The nanobody covers a patch on a DnaD domain-containing protein from Bacillaceae, where a helix offers leucine and methionine side chains flanked by arginines, beside a more polar stretch running from loop into helix.

Target: MVEAKKELSLIEYCKYATPTEVLKAATNGNVRGLDMLALRMVMARNKLPVEVVNVMIVYFFKTFANTVYDRNDLLKIYDHWLKHNVQTFVQAKQMTATDIHTILKKTDPA

Starting nanobody: ELQLVESGGGLVQAGGSLTVSCAASGSISSFGLMGWSRQAPGKERELVADIFDDGSPNYADTVKGRFTISRDNAKNTLYLQMNSLKPEDTAMYYCAAASPSSARGRDYDYWGQGTQVTVSG

Predicted starting complex, target first:
């Protein structure tokens, strides 16, 4: 109950917050330098709207906050959403219904 | 290949101050993130502080207000100024660097050999 309410509030936050603010919220204030480096890598692509990237941050860090993760996996999600023409907040929310591990496994190198 | 060499460790009494340095074998300008981690015997390595190429720092809660990280890109050197030292700060202190385009992606790309800091007292 409390976790579901927090997730809904965090998704709505994506509409107006900066990516850094969303990252801080998604990690419960526990932002590491490597998390910021991952965010900088994604922001440098500059191909998706900010609100879409914000939803992506919530989607990714729901699973990976406070873990050792591959920063390139965040980039794989970015490229997957770009390939599927995810351009709006609503489309980004719809993408979060898919288990993230399904996307990361399907994007294995050829 | 970037090599990182720490120096400045030693024995210091509780409440004292110490600065450790990390000299790089080449330019650090292209490394977006550099930092200090520490490991005490029998404990896991923990992040102490890191700093981006624009000077934006991040600190572990256990060191906030006592430690200051800085980097001098012209001298290819990373610093950690440690004040109000406590026996709990006793550890091997490691310098690390990460590139924005890291092929590894899972941690820092380069690590030094470490410098021992021992706080008595």
């Amino acid at each position: 109950m409390v976790e579901a309410k927090k997730e809904l509030s965090l998704i709505e936050y994506c509409k107006y917050a900066t990516p850094t603010e969303v990252l801080k919220a998604a990690t419960n204030g526990n932002v590491r330098g490597l998390d910021m480096l991952a965010l900088r890598m994604v922001m440098a692509r500059n191909k998706l709207p900010v609100e879409v990237v914000n939803v992506m941050i919530v989607y990714f860090f729901k699973t990976f906050a406070n873990t050792v993760y591959d920063r390139n996996d965040l980039l794989k999600i970015y490229d997957h959403w770009l390939k599927h023409n995810v351009q709006t907040f609503v489309q980004a929310k719809q993408m979060t219904a898919t288990d993230i591990h399904t996307i990361l496994k399907k994007t294995d190198p050829a | 290949e970037l090599q990182l060499v720490e120096s400045g460790g030693g024995l210091v009494q509780a409440g004292g101050s110490l600065t450790v340095s990390c000299a790089a074998s080449g330019s650090i300008s292209s490394f977006g993130l550099m930092g200090w981690s520490r490991q005490a015997p029998g404990k896991e390595r923990e992040l102490v502080a890191d700093i981006f190429d624009d000077g934006s720092p991040n600190y572990a809660d256990t060191v906030k207000g006592r430690f200051t990280i800085s980097r001098d890109n012209a001298k290819n050197t990373l610093y950690l100024q440690m004040n109000s030292l406590k026996p709990e700060d006793t550890a091997m202190y490691y310098c690390a660097a990460a590139s924005p385009s890291s092929a590894r992606g899972r941690d820092y790309d380069y690590w030094g050999q470490g410098t021992q800091v021992t706080v008595s007292g």

All structures and binding outcomes here are computed, not measured. Numbering runs sequentially along each chain. Each trial makes replacements in the baseline, the best nanobody so far.

## Trial 1: Positions 106, 107, 108

In CDR3, Arg106 rests on target Asp70, Asp107 makes a backbone hydrogen bond to target Arg71, and Tyr108 covers target Leu34. What follows from Arg106 to Gly, Asp107 to Glu and Tyr108 to Phe?

Result: Computed binding goes down sharply, with no reliable pose. The loss cannot be assigned to one replacement.

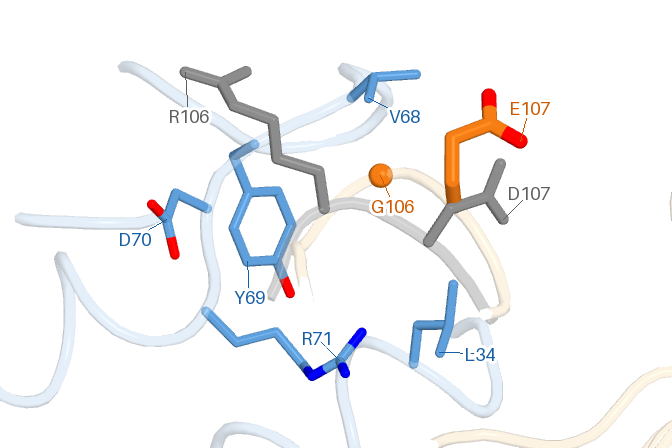
Arg106 to Gly and Asp107 to Glu, overlaid on the baseline pose near target Asp70 and Arg71, with old side chains gray, new ones orange and target residues blue. The close-ups each come from a single predicted structure, whose polar contacts are dashed; some don't hold up in repeat predictions, and the text doesn't count them.

## Trial 2: Position 50

Asp50 in CDR2 hydrogen-bonds to the backbone of target Gly33. How does Asp50 to Asn fare?

Result: It ranks far worse and cannot be placed with confidence. A charged carboxylate probably accepts this bond better than a neutral amide.

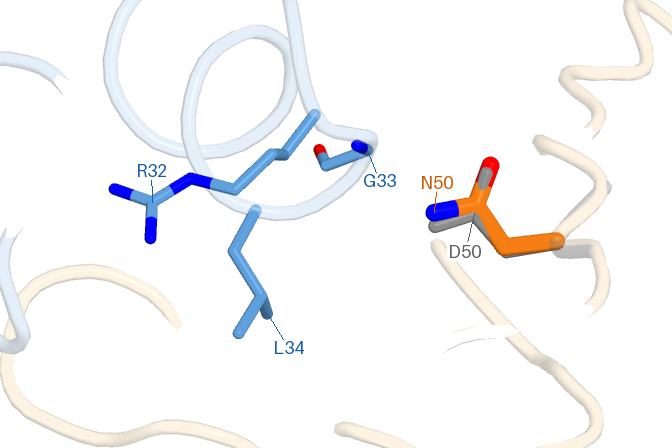
Asp50 to Asn, overlaid on the baseline pose near target Gly33.

## Trial 3: Position 52

Phe52 in CDR2 lies against target Gly33, Met36, Leu37 and Arg40. What does Phe52 to Leu do?

Result: Predicted binding is greatly improved, making this the baseline. Leu52 keeps only the Met36 contact, while binder Leu33 gains target Leu37. The smaller side chain may let the helix settle more comfortably.

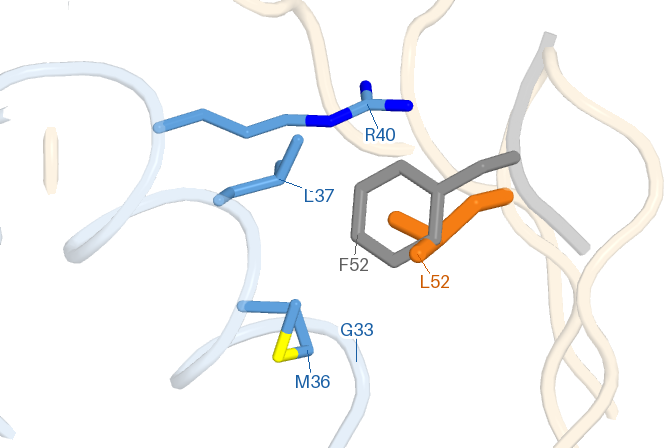
Phe52 to Leu beside target Met36 and Leu37.

## Trial 4: Positions 101, 105, 107

In CDR3, Ser101 has no lasting contact, while Gly105 and Asp107 make backbone hydrogen bonds to target Arg71. What about Ser101 to His, Gly105 to Trp and Asp107 to Met?

Result: The predicted effect is strongly negative. His101 stays free, Trp105 grazes target Asp70, and Met107 meets target Leu34 and Val68. Losing the Arg71 bonds plausibly outweighs the new packing.

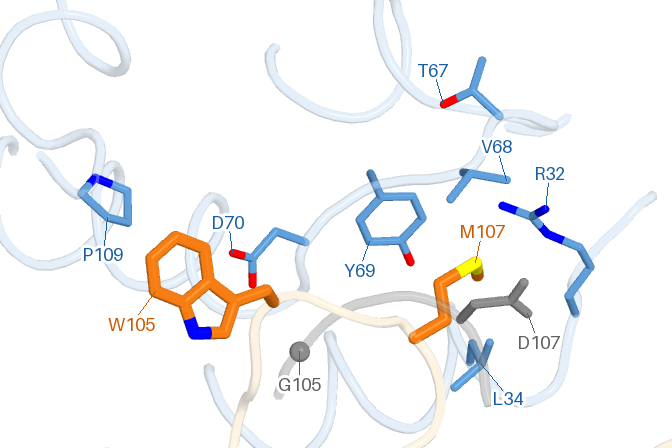
Asp107 to Met and Gly105 to Trp near target Leu34, Val68 and Asp70.

## Trial 5: Position 99

Ser99 in CDR3 only brushes target Leu37 and Arg71. Does Ser99 to Lys matter?

Result: Computed binding goes up, and Lys99 joins the baseline. Its contacts remain just as faint and do not explain the gain.

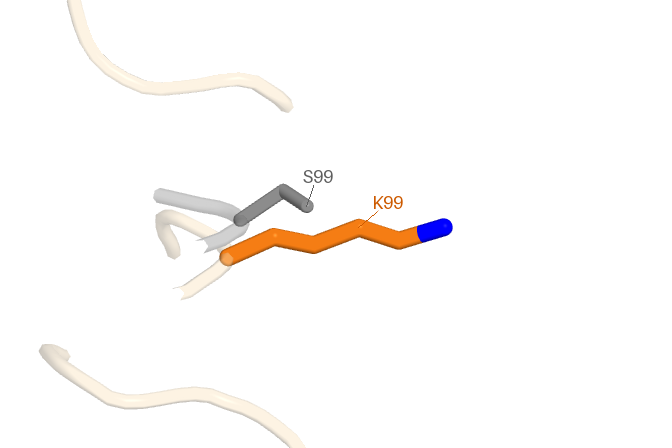
Ser99 to Lys, with no target residue near enough to draw.

## Trial 6: Positions 52, 102, 105

Leu52 touches target Met36, while Ser102 and Gly105 make backbone hydrogen bonds to target Asn72 and Arg71, respectively. How do Leu52 to Tyr, Ser102 to Thr and Gly105 to Asp rank together?

Result: The variant ranks far worse and lacks a dependable pose. Restoring a ring at 52 may contribute, though no replacement is isolated.

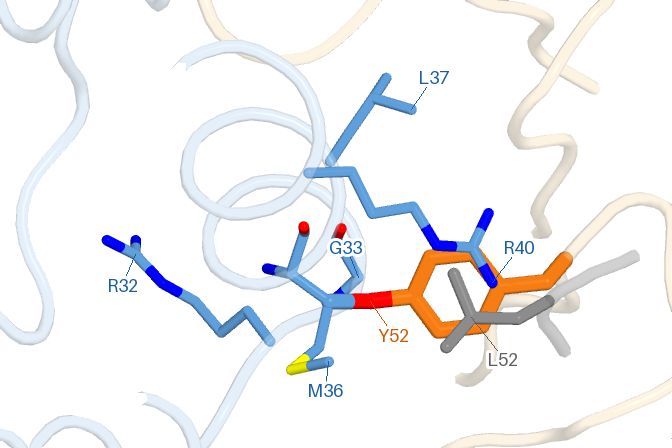
Leu52 to Tyr near target Met36 and Leu37.

## Trial 7: Position 105

Gly105 hydrogen-bonds to target Arg71, backbone to backbone and through a further backbone bond. What comes of Gly105 to Leu?

Result: Predicted binding is reduced. Only the backbone-to-backbone bond survives, suggesting that glycine permits a loop shape that larger residues strain.

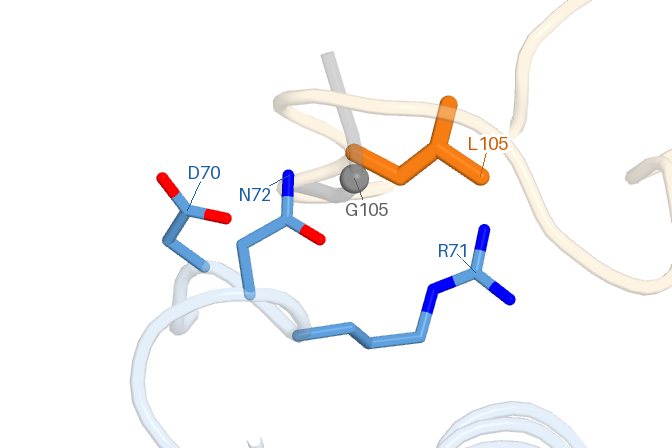
Gly105 to Leu beside target Asp70, Arg71 and Asn72.

## Trial 8: Position 32

Gly32 in CDR1 scarcely reaches target Leu37 and Arg40. What is the effect of Gly32 to Met?

Result: Computed binding goes down. Met32 packs against both, binder Pro100 meets Leu37, and binder Asp109 pairs with target Arg71. However, binder Leu47 loses target Arg32 and binder Ala103 loses target Asn72, so the long side chain may shift the nanobody.

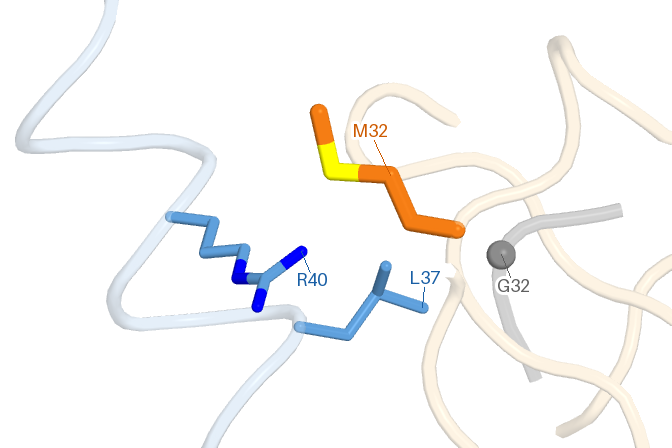
Gly32 to Met beside target Leu37 and Arg40.

## Trial 9: Positions 53, 102, 107

Asp53 in CDR2 forms a salt bridge with target Arg40, while Ser102 and Asp107 make backbone bonds to target Asn72 and Arg71. What happens with Asp53 to Lys, Ser102 to Arg and Asp107 to Glu?

Result: Predicted binding is greatly reduced, leaving the pose uncertain. Repulsion between Lys53 and Arg40 is one plausible cause.

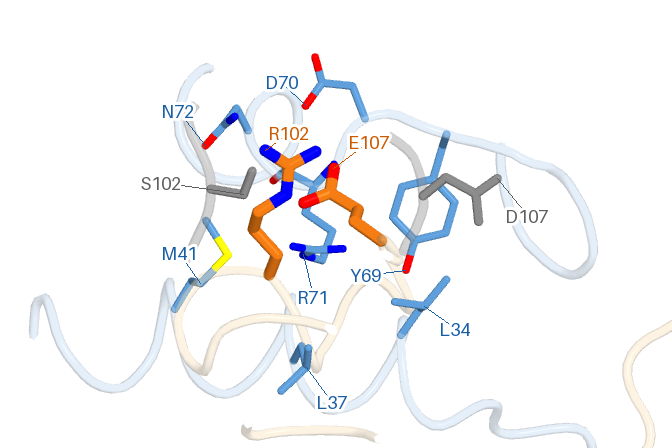
Asp107 to Glu and Ser102 to Arg, overlaid on the baseline pose near target Arg71 and Asn72.

## Trial 10: Positions 32, 103, 105

Gly32 skims target Leu37 and Arg40, while Ala103 and Gly105 make backbone bonds to target Asn72 and Arg71. Where do Gly32 to Asn, Ala103 to Asp and Gly105 to Pro lead?

Result: The trio ranks far worse. Asn32 meets Leu37, and binder Lys99 and Asp109 engage Arg71, but positions 103 and 105 lose their bonds. Proline, rigid and lacking a backbone NH, may distort the loop.

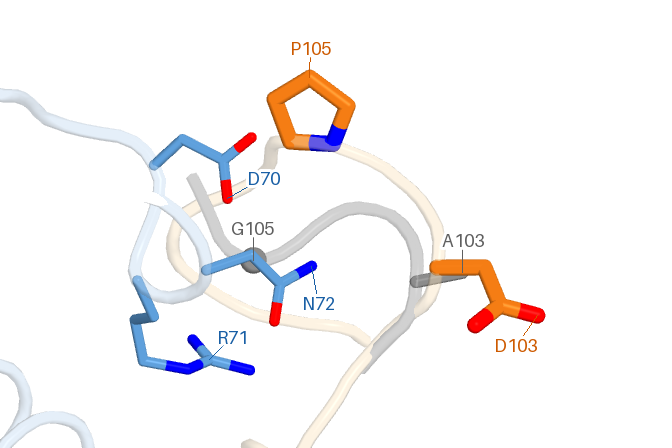
Gly105 to Pro and Ala103 to Asp near target Asp70, Arg71 and Asn72.

## Trial 11: Positions 58, 98, 108

Asn58 lightly touches target Val31, Arg32 and Gly33, Ala98 grazes target Leu34 and Leu37, and Tyr108 covers Leu34. What about Asn58 to Trp, Ala98 to Ile and Tyr108 to Val?

Result: Computed binding goes down steeply. Trp58 lands on target Arg40 and Ile98 on Gly33, while Val108 loses contact and CDR3 loses bonds to target Arg71 and Asn72. The nanobody appears displaced.

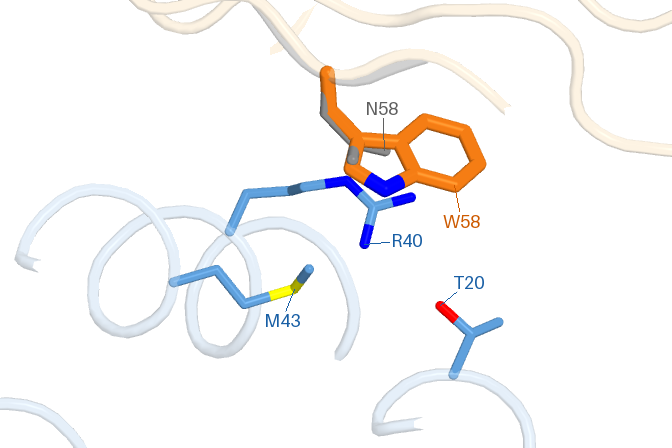
Asn58 to Trp near target Thr20, Arg40 and Met43, with the baseline overlaid on the new pose.

## Trial 12: Position 103

Ala103 makes a backbone hydrogen bond to target Asn72. How does Ala103 to Gly compare?

Result: Predicted binding is essentially unchanged, and the baseline stays. Gly103 only brushes Asn72, perhaps offset by a salt bridge from binder Asp109 to target Arg71.

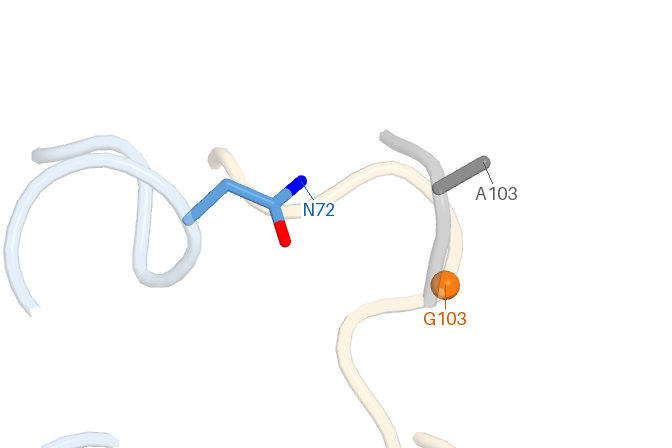
Ala103 to Gly beside target Asn72.

## Trial 13: Position 107

Asp107 bonds through its backbone to target Arg71. What does Asp107 to Glu do alone?

Result: It ranks about the same and is not kept. Glu107 forms a salt bridge with target Arg32 and lies against target Leu34 and Val68, while binder Lys99 and Asp109 engage Arg71, apparently an even trade.

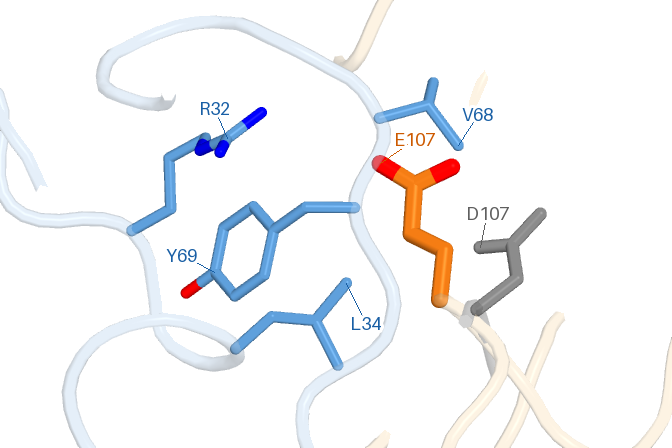
Asp107 to Glu near target Arg32, Leu34 and Val68.

## Trial 14: Position 52

Leu52 sits against target Met36. With Lys99 present, what follows from Leu52 to Phe?

Result: The predicted effect is large and negative. The ring again touches target Gly33, Met36, Leu37 and Arg40, so fit seems to matter more than breadth of contact.

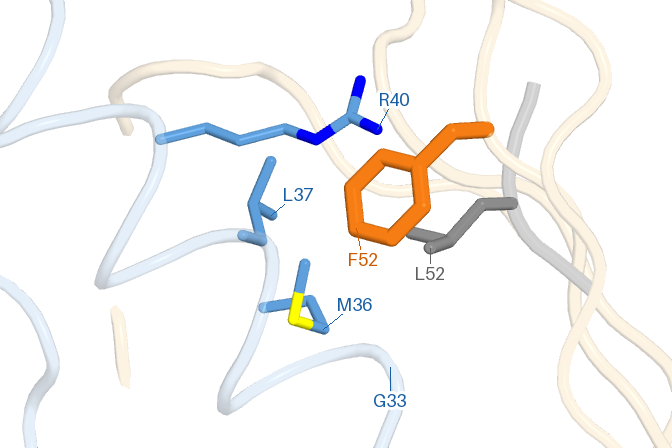
Leu52 to Phe beside target Gly33, Met36, Leu37 and Arg40.

## Trial 15: Position 103

Ala103 still holds target Asn72 through a backbone bond. How does Ala103 to Thr fare?

Result: Computed binding holds roughly level, so the baseline stands. Thr103 makes no lasting contact, but a backbone bond from binder Lys99 to target Arg71 may compensate.

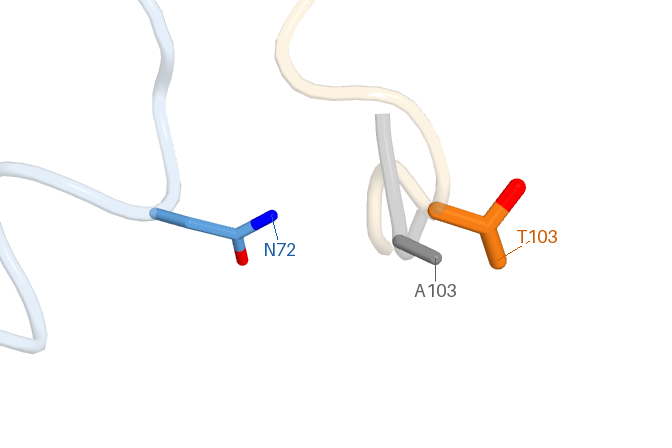
Ala103 to Thr near target Asn72.

## Trial 16: Positions 32, 98, 103

Gly32 grazes target Leu37 and Arg40, Ala98 grazes target Leu34 and Leu37, and Ala103 bonds to target Asn72. What do Gly32 to Ala, Ala98 to Val and Ala103 to Gly bring?

Result: Predicted binding is improved, and all three are kept. Ala32, Val98 and binder Leu52 close around Leu37. Gly103 retains its Asn72 bond while binder Ser102 loses its own, and binder Arg104 and Asp107 gain target Arg71 and Val68, respectively. Since Gly103 alone is neutral, the packing around Leu37 probably helps.

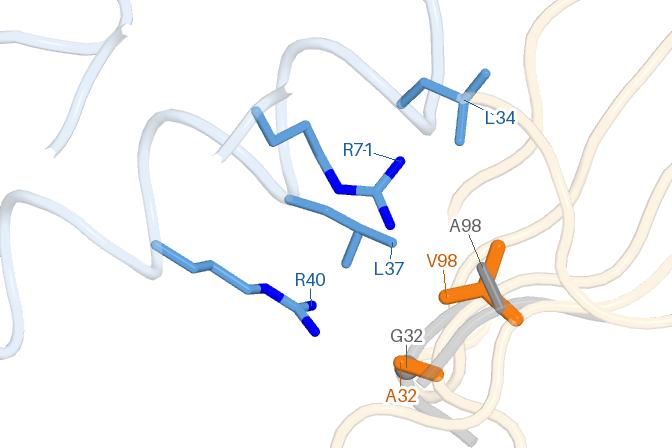
Ala98 to Val and Gly32 to Ala near target Leu34, Leu37 and Arg40.

## What the target favors

The best design carries Gly32 to Ala, Phe52 to Leu, Ala98 to Val, Ser99 to Lys and Ala103 to Gly. It ranks far better than the start, with a confidently predicted interface.

Final nanobody: ELQLVESGGGLVQAGGSLTVSCAASGSISSFALMGWSRQAPGKERELVADILDDGSPNYADTVKGRFTISRDNAKNTLYLQMNSLKPEDTAMYYCAAVKPSSGRGRDYDYWGQGTQVTVSG

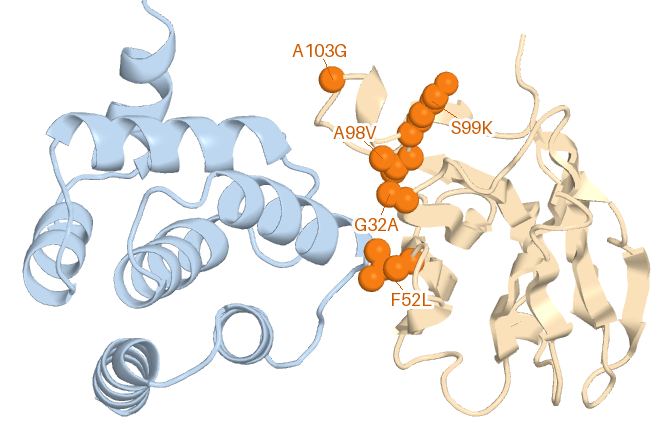
The final complex, with target pale blue, binder pale orange and side chains that differ from the start as orange spheres.

The predictions favor modest nonpolar side chains around target Leu37, supplied by binder Ala32, Leu33, Leu52 and Val98, with Tyr108 covering target Leu34. They favor a carboxylate at binder position 50 for the backbone of target Gly33, and the best design retains Asp53 and Asp54 opposite target Arg40. In CDR3, they prefer Gly105 for backbone bonding to target Arg71 and Lys over Ser at 99, while tolerating Ala, Gly or Thr at 103 and either acid at 107.

They disfavor an aromatic ring at 52, Asn at 50, a long side chain at 32 and added bulk at 105, and possibly a positive charge at 53.